The target is a Crp/Fnr family transcriptional regulator from Alphaproteobacteria.

Target sequence: MIANALTGKLSLLVDLEKSEKEILDGFCQENGFLLKGQSLTSYDTDCDEVVLLLEGWACRYKILNDGRRQITSFILPGDLSGVRACLFGVSDYETEALTDCKIARINGSDIVNLYIEHPRLAAAITWGSAREEAMLTERVVSLGRRNAKERIAHLFLELHWRLEAVGVTERMAYELPITQEMIADCLGLSIVHVNRTLQSMRKDKLLEYRNGYVILHDSKKLKRLCSFDSEHLEGELHPEFENLSE

Starting nanobody, numbered sequentially along the chain: QVQLQESGGGLVQAGGSLRLSCAASGHVRRIRDTGWFRQAPGKEREFVGAIRRVDGITSYADSVKDRFTISRDNAKNTVYLEMNNLKPEDTAVYYCAAQKLGSDGEFTPDDYDYWGQGTQVTVSS

Predicted complex (target, then binder):
């Protein structure tokens, strides 16, 4: 039986006890549905909710005054949106469903209580935020130092790792239900440049992207090409937390 | 750093059954799958089967399909290989191995990051 994606994601960091899994299962109760294009948040207020993505794809983005869009991150099954706003009262970036999405809306008070009552789970959720920061750091490296082919390779490898960790890949293939425009907005490239680069990578038998699917044909070469290292996606809980029995 | 320890090997008559265990310790949360390879004298290691940690999906080599079953006990961080209807050609040293997340997903020895020391299985005719 496949555990829910949040439990799967947090299990990368910590051996979750039965009681902790039950708490997470309670958070994973589907109570919302978003059509493609809708925001994950219902209101532009101080956060009373945290949103867990259960199925589908979403993104965080910013639109500049002249209409240019930067997609800063993709939100995948198991990811939480709104934790920072809930805990610290800060505004988050805009969000948008890229496919139809199933979600769980979680009361902010339940998240605060989790931080108070369950330090191992709190550490795991905090690790999720630290991982998002690390991925943004790698994005800065890509935008500043990688060429178009390297940027696409790094993004597609990173997505594969994240999806594999929650069991939604077919070996070296996965669904990528986004447009080349969204890839361009994520990687700071023109649509034309993305298209040409993907065609070149297909001809070189490195990867292909078609019909909403990615196939990584030569992952070793792709990793060398873009200097991919999954270390920023991994973590280990401080041993003091392993001594807490529940 | 993951450490793997096999147990359960031995001598068995053809047609018999044997159960191998692989206990994992260390950074077990990094494991993508745990699997079994075997090596007969003078031959290369060959894939036997694997179980994916995240969802328990199993894969088997054609030569052992329907005779071997892989299962797990996540509470003990242990993976089992149940071998039924054993044949003399199943005689080999059996190795437990694990791939970490982010590997290439191939079932070849070069793609496995962690290895046990092996346990001998001998099937007499």
């Amino acid at each position: 039986m496949i555990a829910n994606a949040l439990t799967g994601k947090l299990s990368l960091l910590v051996d979750l006890e039965k009681s902790e899994k039950e708490i997470l299962d309670g958070f994973c109760q589907e109570n919302g549905f978003l059509l493609k294009g809708q925001s994950l948040t219902s209101y532009d207020t101080d956060c009373d909710e945290v949103v867990l993505l259960l199925e589908g794809w979403a993104c965080r983005y910013k639109i500049l005054n002249d209409g240019r869009r930067q997609i800063t991150s993709f939100i995948l099954p198991g990811d939480l949106s709104g934790v920072r706003a809930c805990l610290f009262g800060v505004s988050d970036y805009e969000t948008e469903a890229l496919t139809d999405c199933k979600i769980a809306r979680i009361n902010g008070s339940d998240i605060v209580n989790l931080y108070i009552e369950h330090p191992r789970l709190a550490a795991a959720i905090t690790w999720g935020s630290a991982r998002e920061e690390a991925m943004l750091t790698e994005r800065v490296v890509s935008l500043g130092r990688r060429n178009a082919k390297e940027r696409i390779a790094h993004l597609f490898l990173e997505l594969h790792w994240r999806l594999e960790a929650v069991g939604v890949t077919e070996r070296m293939a996965y669904e990528l239900p986004i447009t080349q425009e969204m890839i361009a907005d994520c990687l700071g490239l023109s649509i034309v440049h993305v298209n040409r680069t993907l065609q070149s990578m297909r001809k070189d038998k490195l990867l292909e992207y078609r019909n909403g699917y990615v196939i990584l044909h030569d992952s070793k070469k792709l990793k060398r090409l873009c200097s991919f290292d999954s270390e920023h996606l991994e973590g280990e809980l401080h041993p003091e937390f392993e001594n807490l029995s529940e | 750093q993951v450490q793997l320890q096999e147990s359960g090997g031995g001598l068995v008559q053809a047609g018999g059954s044997l159960r191998l265990s692989c206990a994992a310790s260390g950074h077990v949360r990094r494991i993508r799958d745990t699997g079994w390879f075997r090596q007969a004298p003078g031959k290369e290691r060959e894939f036997v089967g694997a179980i994916r940690r995240v969802d328990g999906i199993t894969s088997y080599a054609d030569s052992v399909k329907d005779r071997f079953t892989i299962s797990r006990d996540n509470a003990k961080n242990t993976v089992y290989l149940e071998m039924n209807n054993l044949k003399p050609e199943d005689t080999a040293v059996y190795y437990c191995a694990a791939q970490k997340l982010g590997s290439d997903g191939e079932f070849t020895p070069d793609d496995y990051d962690y290895w046990g020391q092996g346990t001998q299985v001998t099937v007499s005719s």

All structures and changes in binding described here were predicted by computation, not measured.

The first mutant combined R32H in CDR1 with L101E and F107Y in CDR3, and it underperformed the starting design in silico. Originally, the binder's Arg32 formed a salt bridge with target Glu164, Leu101 lay against target Trp161, Glu164 and Ala165, and Phe107 rested on target Arg171. The mutant could not be placed reliably. A carboxylate at 101 may have suited its partly nonpolar, partly acidic surroundings poorly, although the mutations were not tested separately. The starting design remained the current lead.

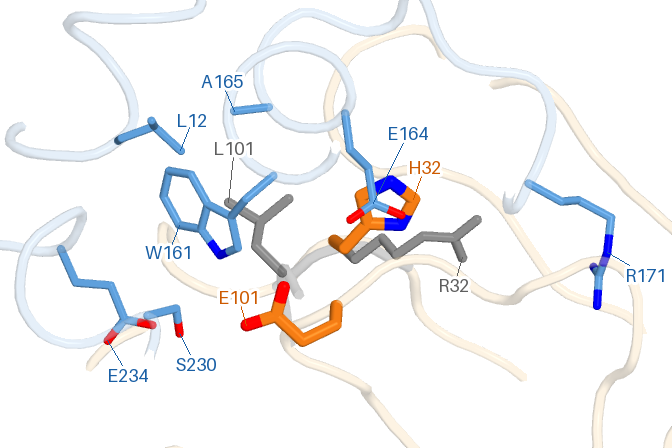
L101E and R32H, laid onto the earlier design's pose near target Trp161, Glu164 and Ala165, with old side chains gray, new ones orange and target residues blue. Dashes in these pictures mark polar contacts in a single prediction; a bond that most other predictions lack is treated as absent in the text.

L101I alone was computed to be about neutral and was not kept. Isoleucine retains the size and hydrophobicity of leucine, so it could plausibly cover the same surface around target Trp161, but the modelled complex was too uncertain to show this.

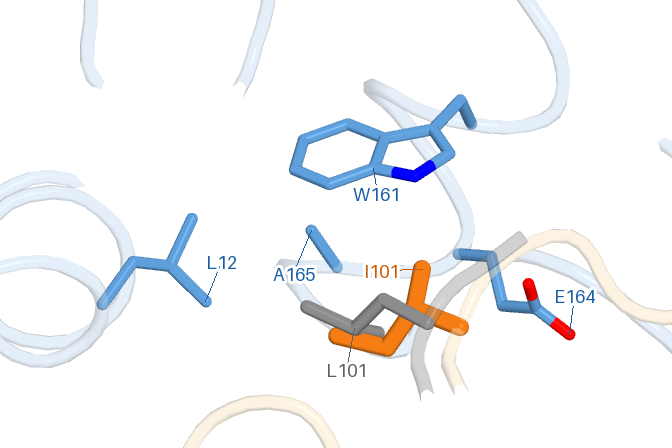
L101I beside target Leu12, Trp161, Glu164 and Ala165.

Together, the CDR3 mutations L101I, E106Y and F107L outperformed the current lead in silico. Ile101 touched target Trp161, Glu164 and Ala165, as leucine had. Tyr106 lay against target Arg171, replacing the glutamate's salt bridge, while Leu107 made no consistent contact. The binder's Asp33 gained a salt bridge to that arginine. An aromatic ring suits the broad surface of an arginine side chain, which may have helped, but tyrosine's contribution was not isolated. All three mutations were carried forward.

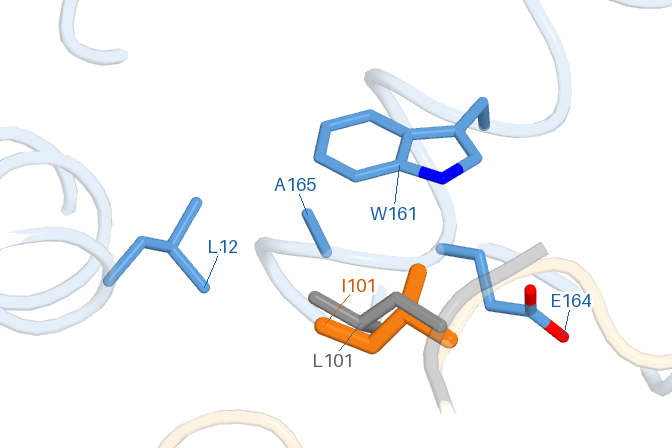
L101I with target Leu12, Trp161, Glu164 and Ala165.

A mutant carrying R30S, G102M and Y106D was computed to be strongly unfavorable and was discarded. In the current lead, Arg30 of CDR1 hydrogen-bonded to the backbone of target Gly235, the Gly102 backbone bonded to target Glu164 and Lys223, and Tyr106 covered target Arg171. No dependable complex emerged for the mutant. Shortening the arginine, crowding the glycine site or removing the ring could each have contributed.

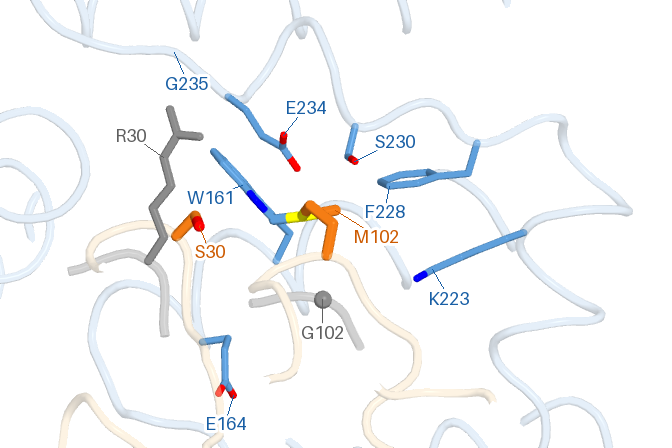
G102M and R30S near target Trp161, Glu164, Lys223, Glu234 and Gly235.

D33S paired with G102S also underperformed by a wide margin in silico, leaving the current lead unchanged. Serine at CDR1 position 33 removed the charge that had paired with target Arg171. At 102, even a small side chain might have disturbed the backbone's close approach to target Glu164 and Lys223. The mutant's placement was uncertain, and the two effects could not be separated.

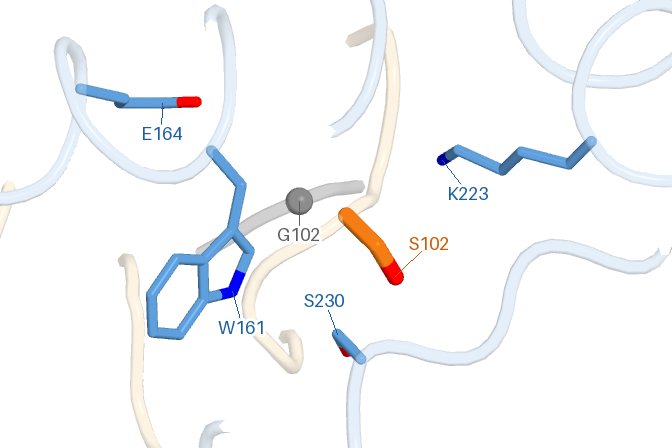
G102S among target Trp161, Glu164, Lys223 and Ser230.

The combination of R29I, R52N and I101Y was computed to be highly unfavorable and was dropped. Arg29 in CDR1 had stretched along target residues Ser11 to Val14, hydrogen-bonding to their backbone, and Arg52 in CDR2 had bonded to target Thr169. Isoleucine has no side-chain donor, asparagine has a much shorter reach, and tyrosine may have been too large for the site beside target Trp161. Without a trustworthy model of the complex, these explanations remained conjectures.

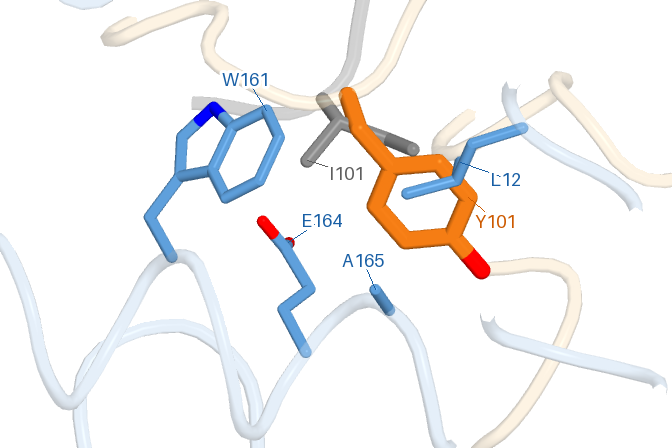
I101Y next to target Leu12, Trp161, Glu164 and Ala165.

Introducing D33S with the CDR2 mutations R52K and V54I gave a mutant that greatly underperformed in silico and was set aside. The binder's Asp33 had paired with target Arg171, Arg52 had bonded to Thr169, and Val54 had touched Gly167. Both CDR2 changes were conservative, but lysine lacks arginine's planar array of donors and isoleucine needs more room than valine. The mutant had no well-defined binding position, so the cause was unresolved.

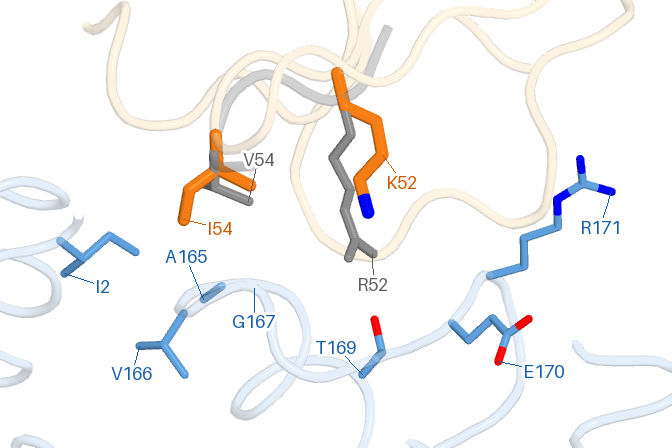
V54I and R52K near target Val166, Gly167, Thr169 and Arg171.

In CDR1, R32L with D33Q was computed to be strongly favorable. Leu32 still touched target Glu164 but without the arginine's salt bridge, and Gln33 had no lasting contact in place of the aspartate's pairing with target Arg171. Elsewhere, the binder's Arg29 gained a salt bridge to target Glu242, Arg30 settled against Glu234, and Val54 shifted from Gly167 to Val166. Arg52 lost its bond to the backbone of target Thr169. The mutated side chains' own contacts did not explain the gain, which may have come from a better fit of the surrounding loops. Neither salt bridge was indispensable in this setting, and the mutant became the current lead.

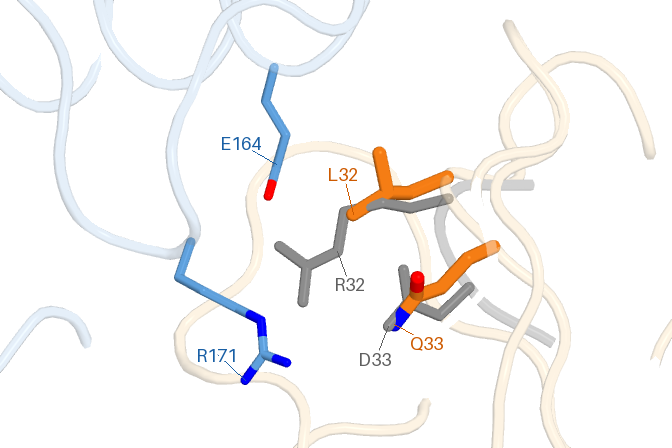
R32L and D33Q with target Glu164 and Arg171.

With R30S, I101L and Y106D, the nanobody underperformed markedly in silico, and the mutations were not retained. Leu101 preserved the contacts with target Trp161 and Ala165. Ser30, however, gave up the arginine's salt bridge to target Glu234 and its bond to the Gly235 backbone. In the current lead, Tyr106 lay across target Arg171 and Met172 and hydrogen-bonded to Glu164 and the Arg171 backbone, whereas Asp106 only grazed Arg171. The losses at 30 and 106 were the likelier causes, and a charge complementary to the target arginine did not appear to replace the tyrosine's broad contact.

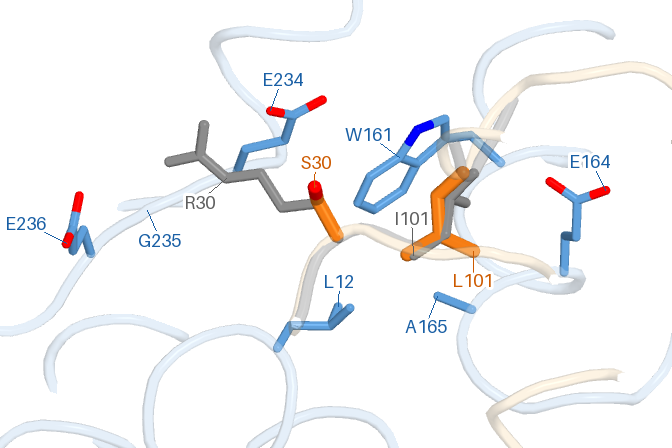
I101L and R30S near target Trp161, Glu164, Ala165, Glu234 and Gly235.

R30L, D55R and S103R together were computed to be very unfavorable, so the current lead stood. Leucine could not reproduce the polar bonds from Arg30 to target Glu234 and Gly235. Asp55 in CDR2 had only brushed the target's N-terminus and Gly167, while Ser103 in CDR3 had hydrogen-bonded to target Glu164. Long, charged side chains may have been hard to accommodate at these sites, but the model gave no clear arrangement to examine.

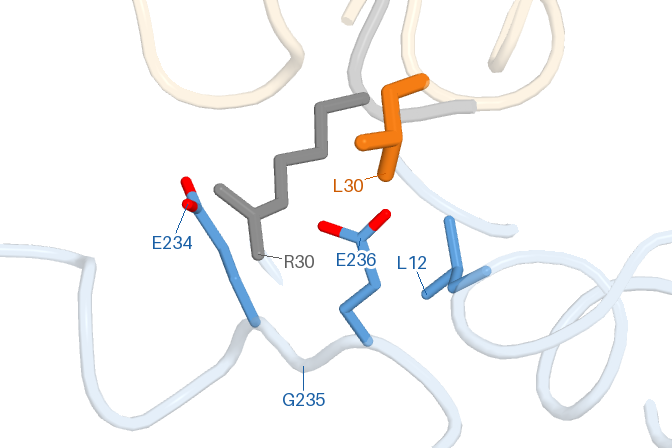
R30L beside target Leu12, Glu234, Gly235 and Glu236.

The single CDR3 mutation G105Y underperformed severely in silico and was rejected. Gly105 had made only slight contact with target Met172, yet with tyrosine there the nanobody could not be positioned with confidence. The loop may have needed glycine's conformational freedom, or there may have been no room for a ring. Sparse contact did not mean that a position was free to change.

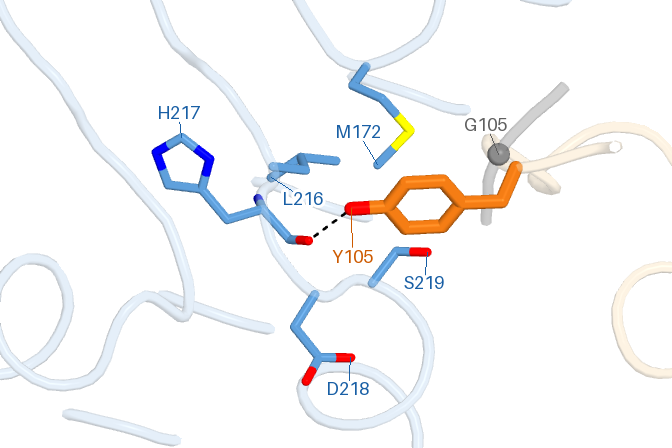
G105Y near target Met172, Leu216, His217, Asp218 and Ser219.

R29F on its own was computed to be strongly unfavorable and was not adopted. Arg29 had run along target Leu12, Leu13 and Val14, bonded to the Leu13 backbone and formed salt bridges with Asp15 and Glu242. Phe29 touched only target Ser11. The nanobody shifted, and although its Lys100 gained a salt bridge to target Glu234, its Tyr106 lost the bond to target Glu164. This site seemed to need both parts of arginine: a long aliphatic stem for the nonpolar residues and a charged tip for the acidic ones.

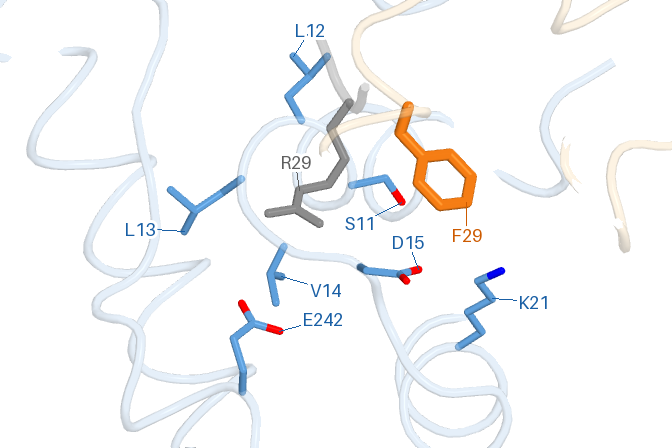
R29F with target Ser11, Leu12, Leu13, Val14, Asp15 and Glu242.

L107F, which restored the original CDR3 residue, outperformed the current lead in silico and was kept. Leucine and phenylalanine both touched target Arg171 in this background, but a flat ring may have offered a better surface or a cation–π interaction. The gain came despite the loss of hydrogen bonds from the binder's Ser103 to target Glu164. It also suggested that F107L had merely accompanied the earlier improvement without causing it.

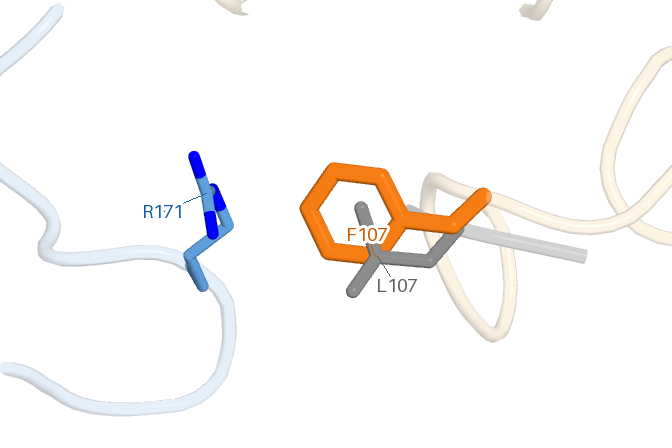
L107F against target Arg171.

G102L was computed to be sharply unfavorable, and glycine was retained. The Gly102 backbone had hydrogen-bonded to target Glu164 and Lys223, whereas the leucine mutant yielded no reliable complex. This single mutation isolated the position that had also been changed in the methionine and serine mutants. All three outcomes fitted a close backbone approach that left little room for a side chain.

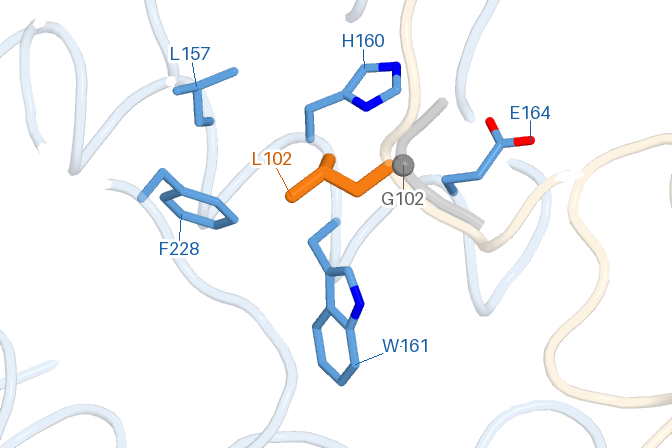
G102L among target Leu157, His160, Trp161, Glu164 and Phe228.

The mutant bearing D55E, G105I and F107L underperformed substantially in silico and was not carried forward. The binder's Asp55 and Gly105 had been at the fringe of the target, near Met1 and Met172 respectively, and Phe107 had rested on target Arg171. The new contacts could not be determined. The earlier single mutants pointed to the loss of Gly105 and Phe107 as likely causes, leaving the effect of D55E unknown.

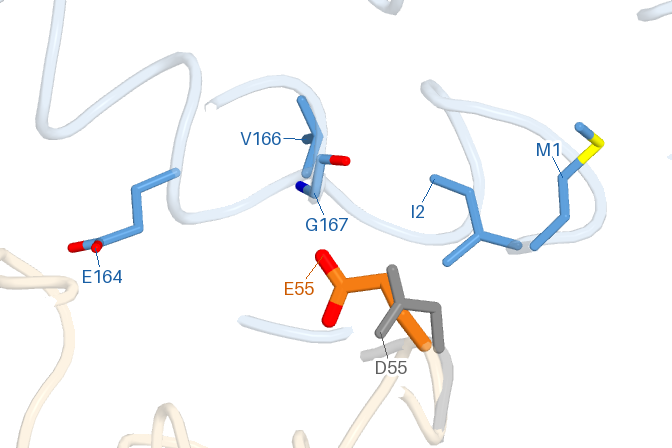
D55E, laid onto the earlier design's pose near target Met1, Ile2, Val166 and Gly167.

The best design overall differed from the starting nanobody by R32L, D33Q, L101I and E106Y. It far outperformed the start in silico, with a predicted interface of moderate confidence.

Final sequence: QVQLQESGGGLVQAGGSLRLSCAASGHVRRILQTGWFRQAPGKEREFVGAIRRVDGITSYADSVKDRFTISRDNAKNTVYLEMNNLKPEDTAVYYCAAQKIGSDGYFTPDDYDYWGQGTQVTVSS

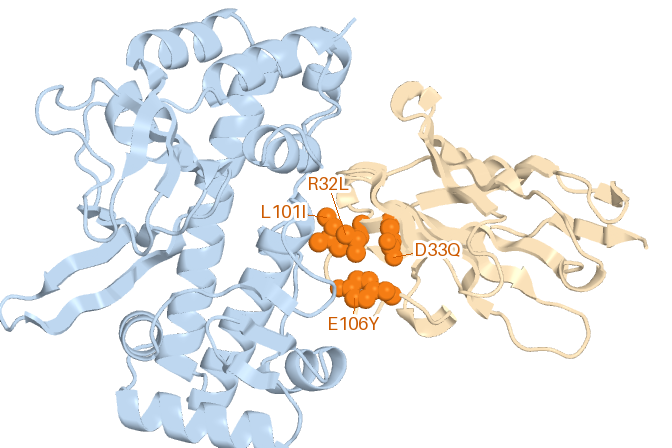
The whole final complex, with the target pale blue, the binder pale orange and side chains that differ from the start shown as orange spheres.

Against this target, the predictions favored a CDR3 with an aliphatic side chain at 101 against target Trp161 and Ala165, and glycine at 102, whose backbone bonded to target Glu164 and Lys223. They also favored glycine at 105 and aromatic residues at 106 and 107 around target Arg171, with Tyr106 adding a hydrogen bond to Glu164. The binder's Asp104 paired with target Lys223 and its His27 bonded to target Glu236, although neither was varied.

In CDR1, the predictions favored arginine at 29, spanning the target's Leu12 to Asp15 stretch and reaching Glu242, and the uncharged pair Leu32 and Gln33. Arg30 appeared worth keeping, though it was only changed alongside other mutations. The clearest changes to avoid were replacing Arg29 with an aromatic residue and adding bulk at either of these CDR3 glycines. Salt bridges were not uniformly valuable in the models: those from Arg29 appeared important, while those from positions 32, 33 and 106 were given up in mutants with better predicted binding.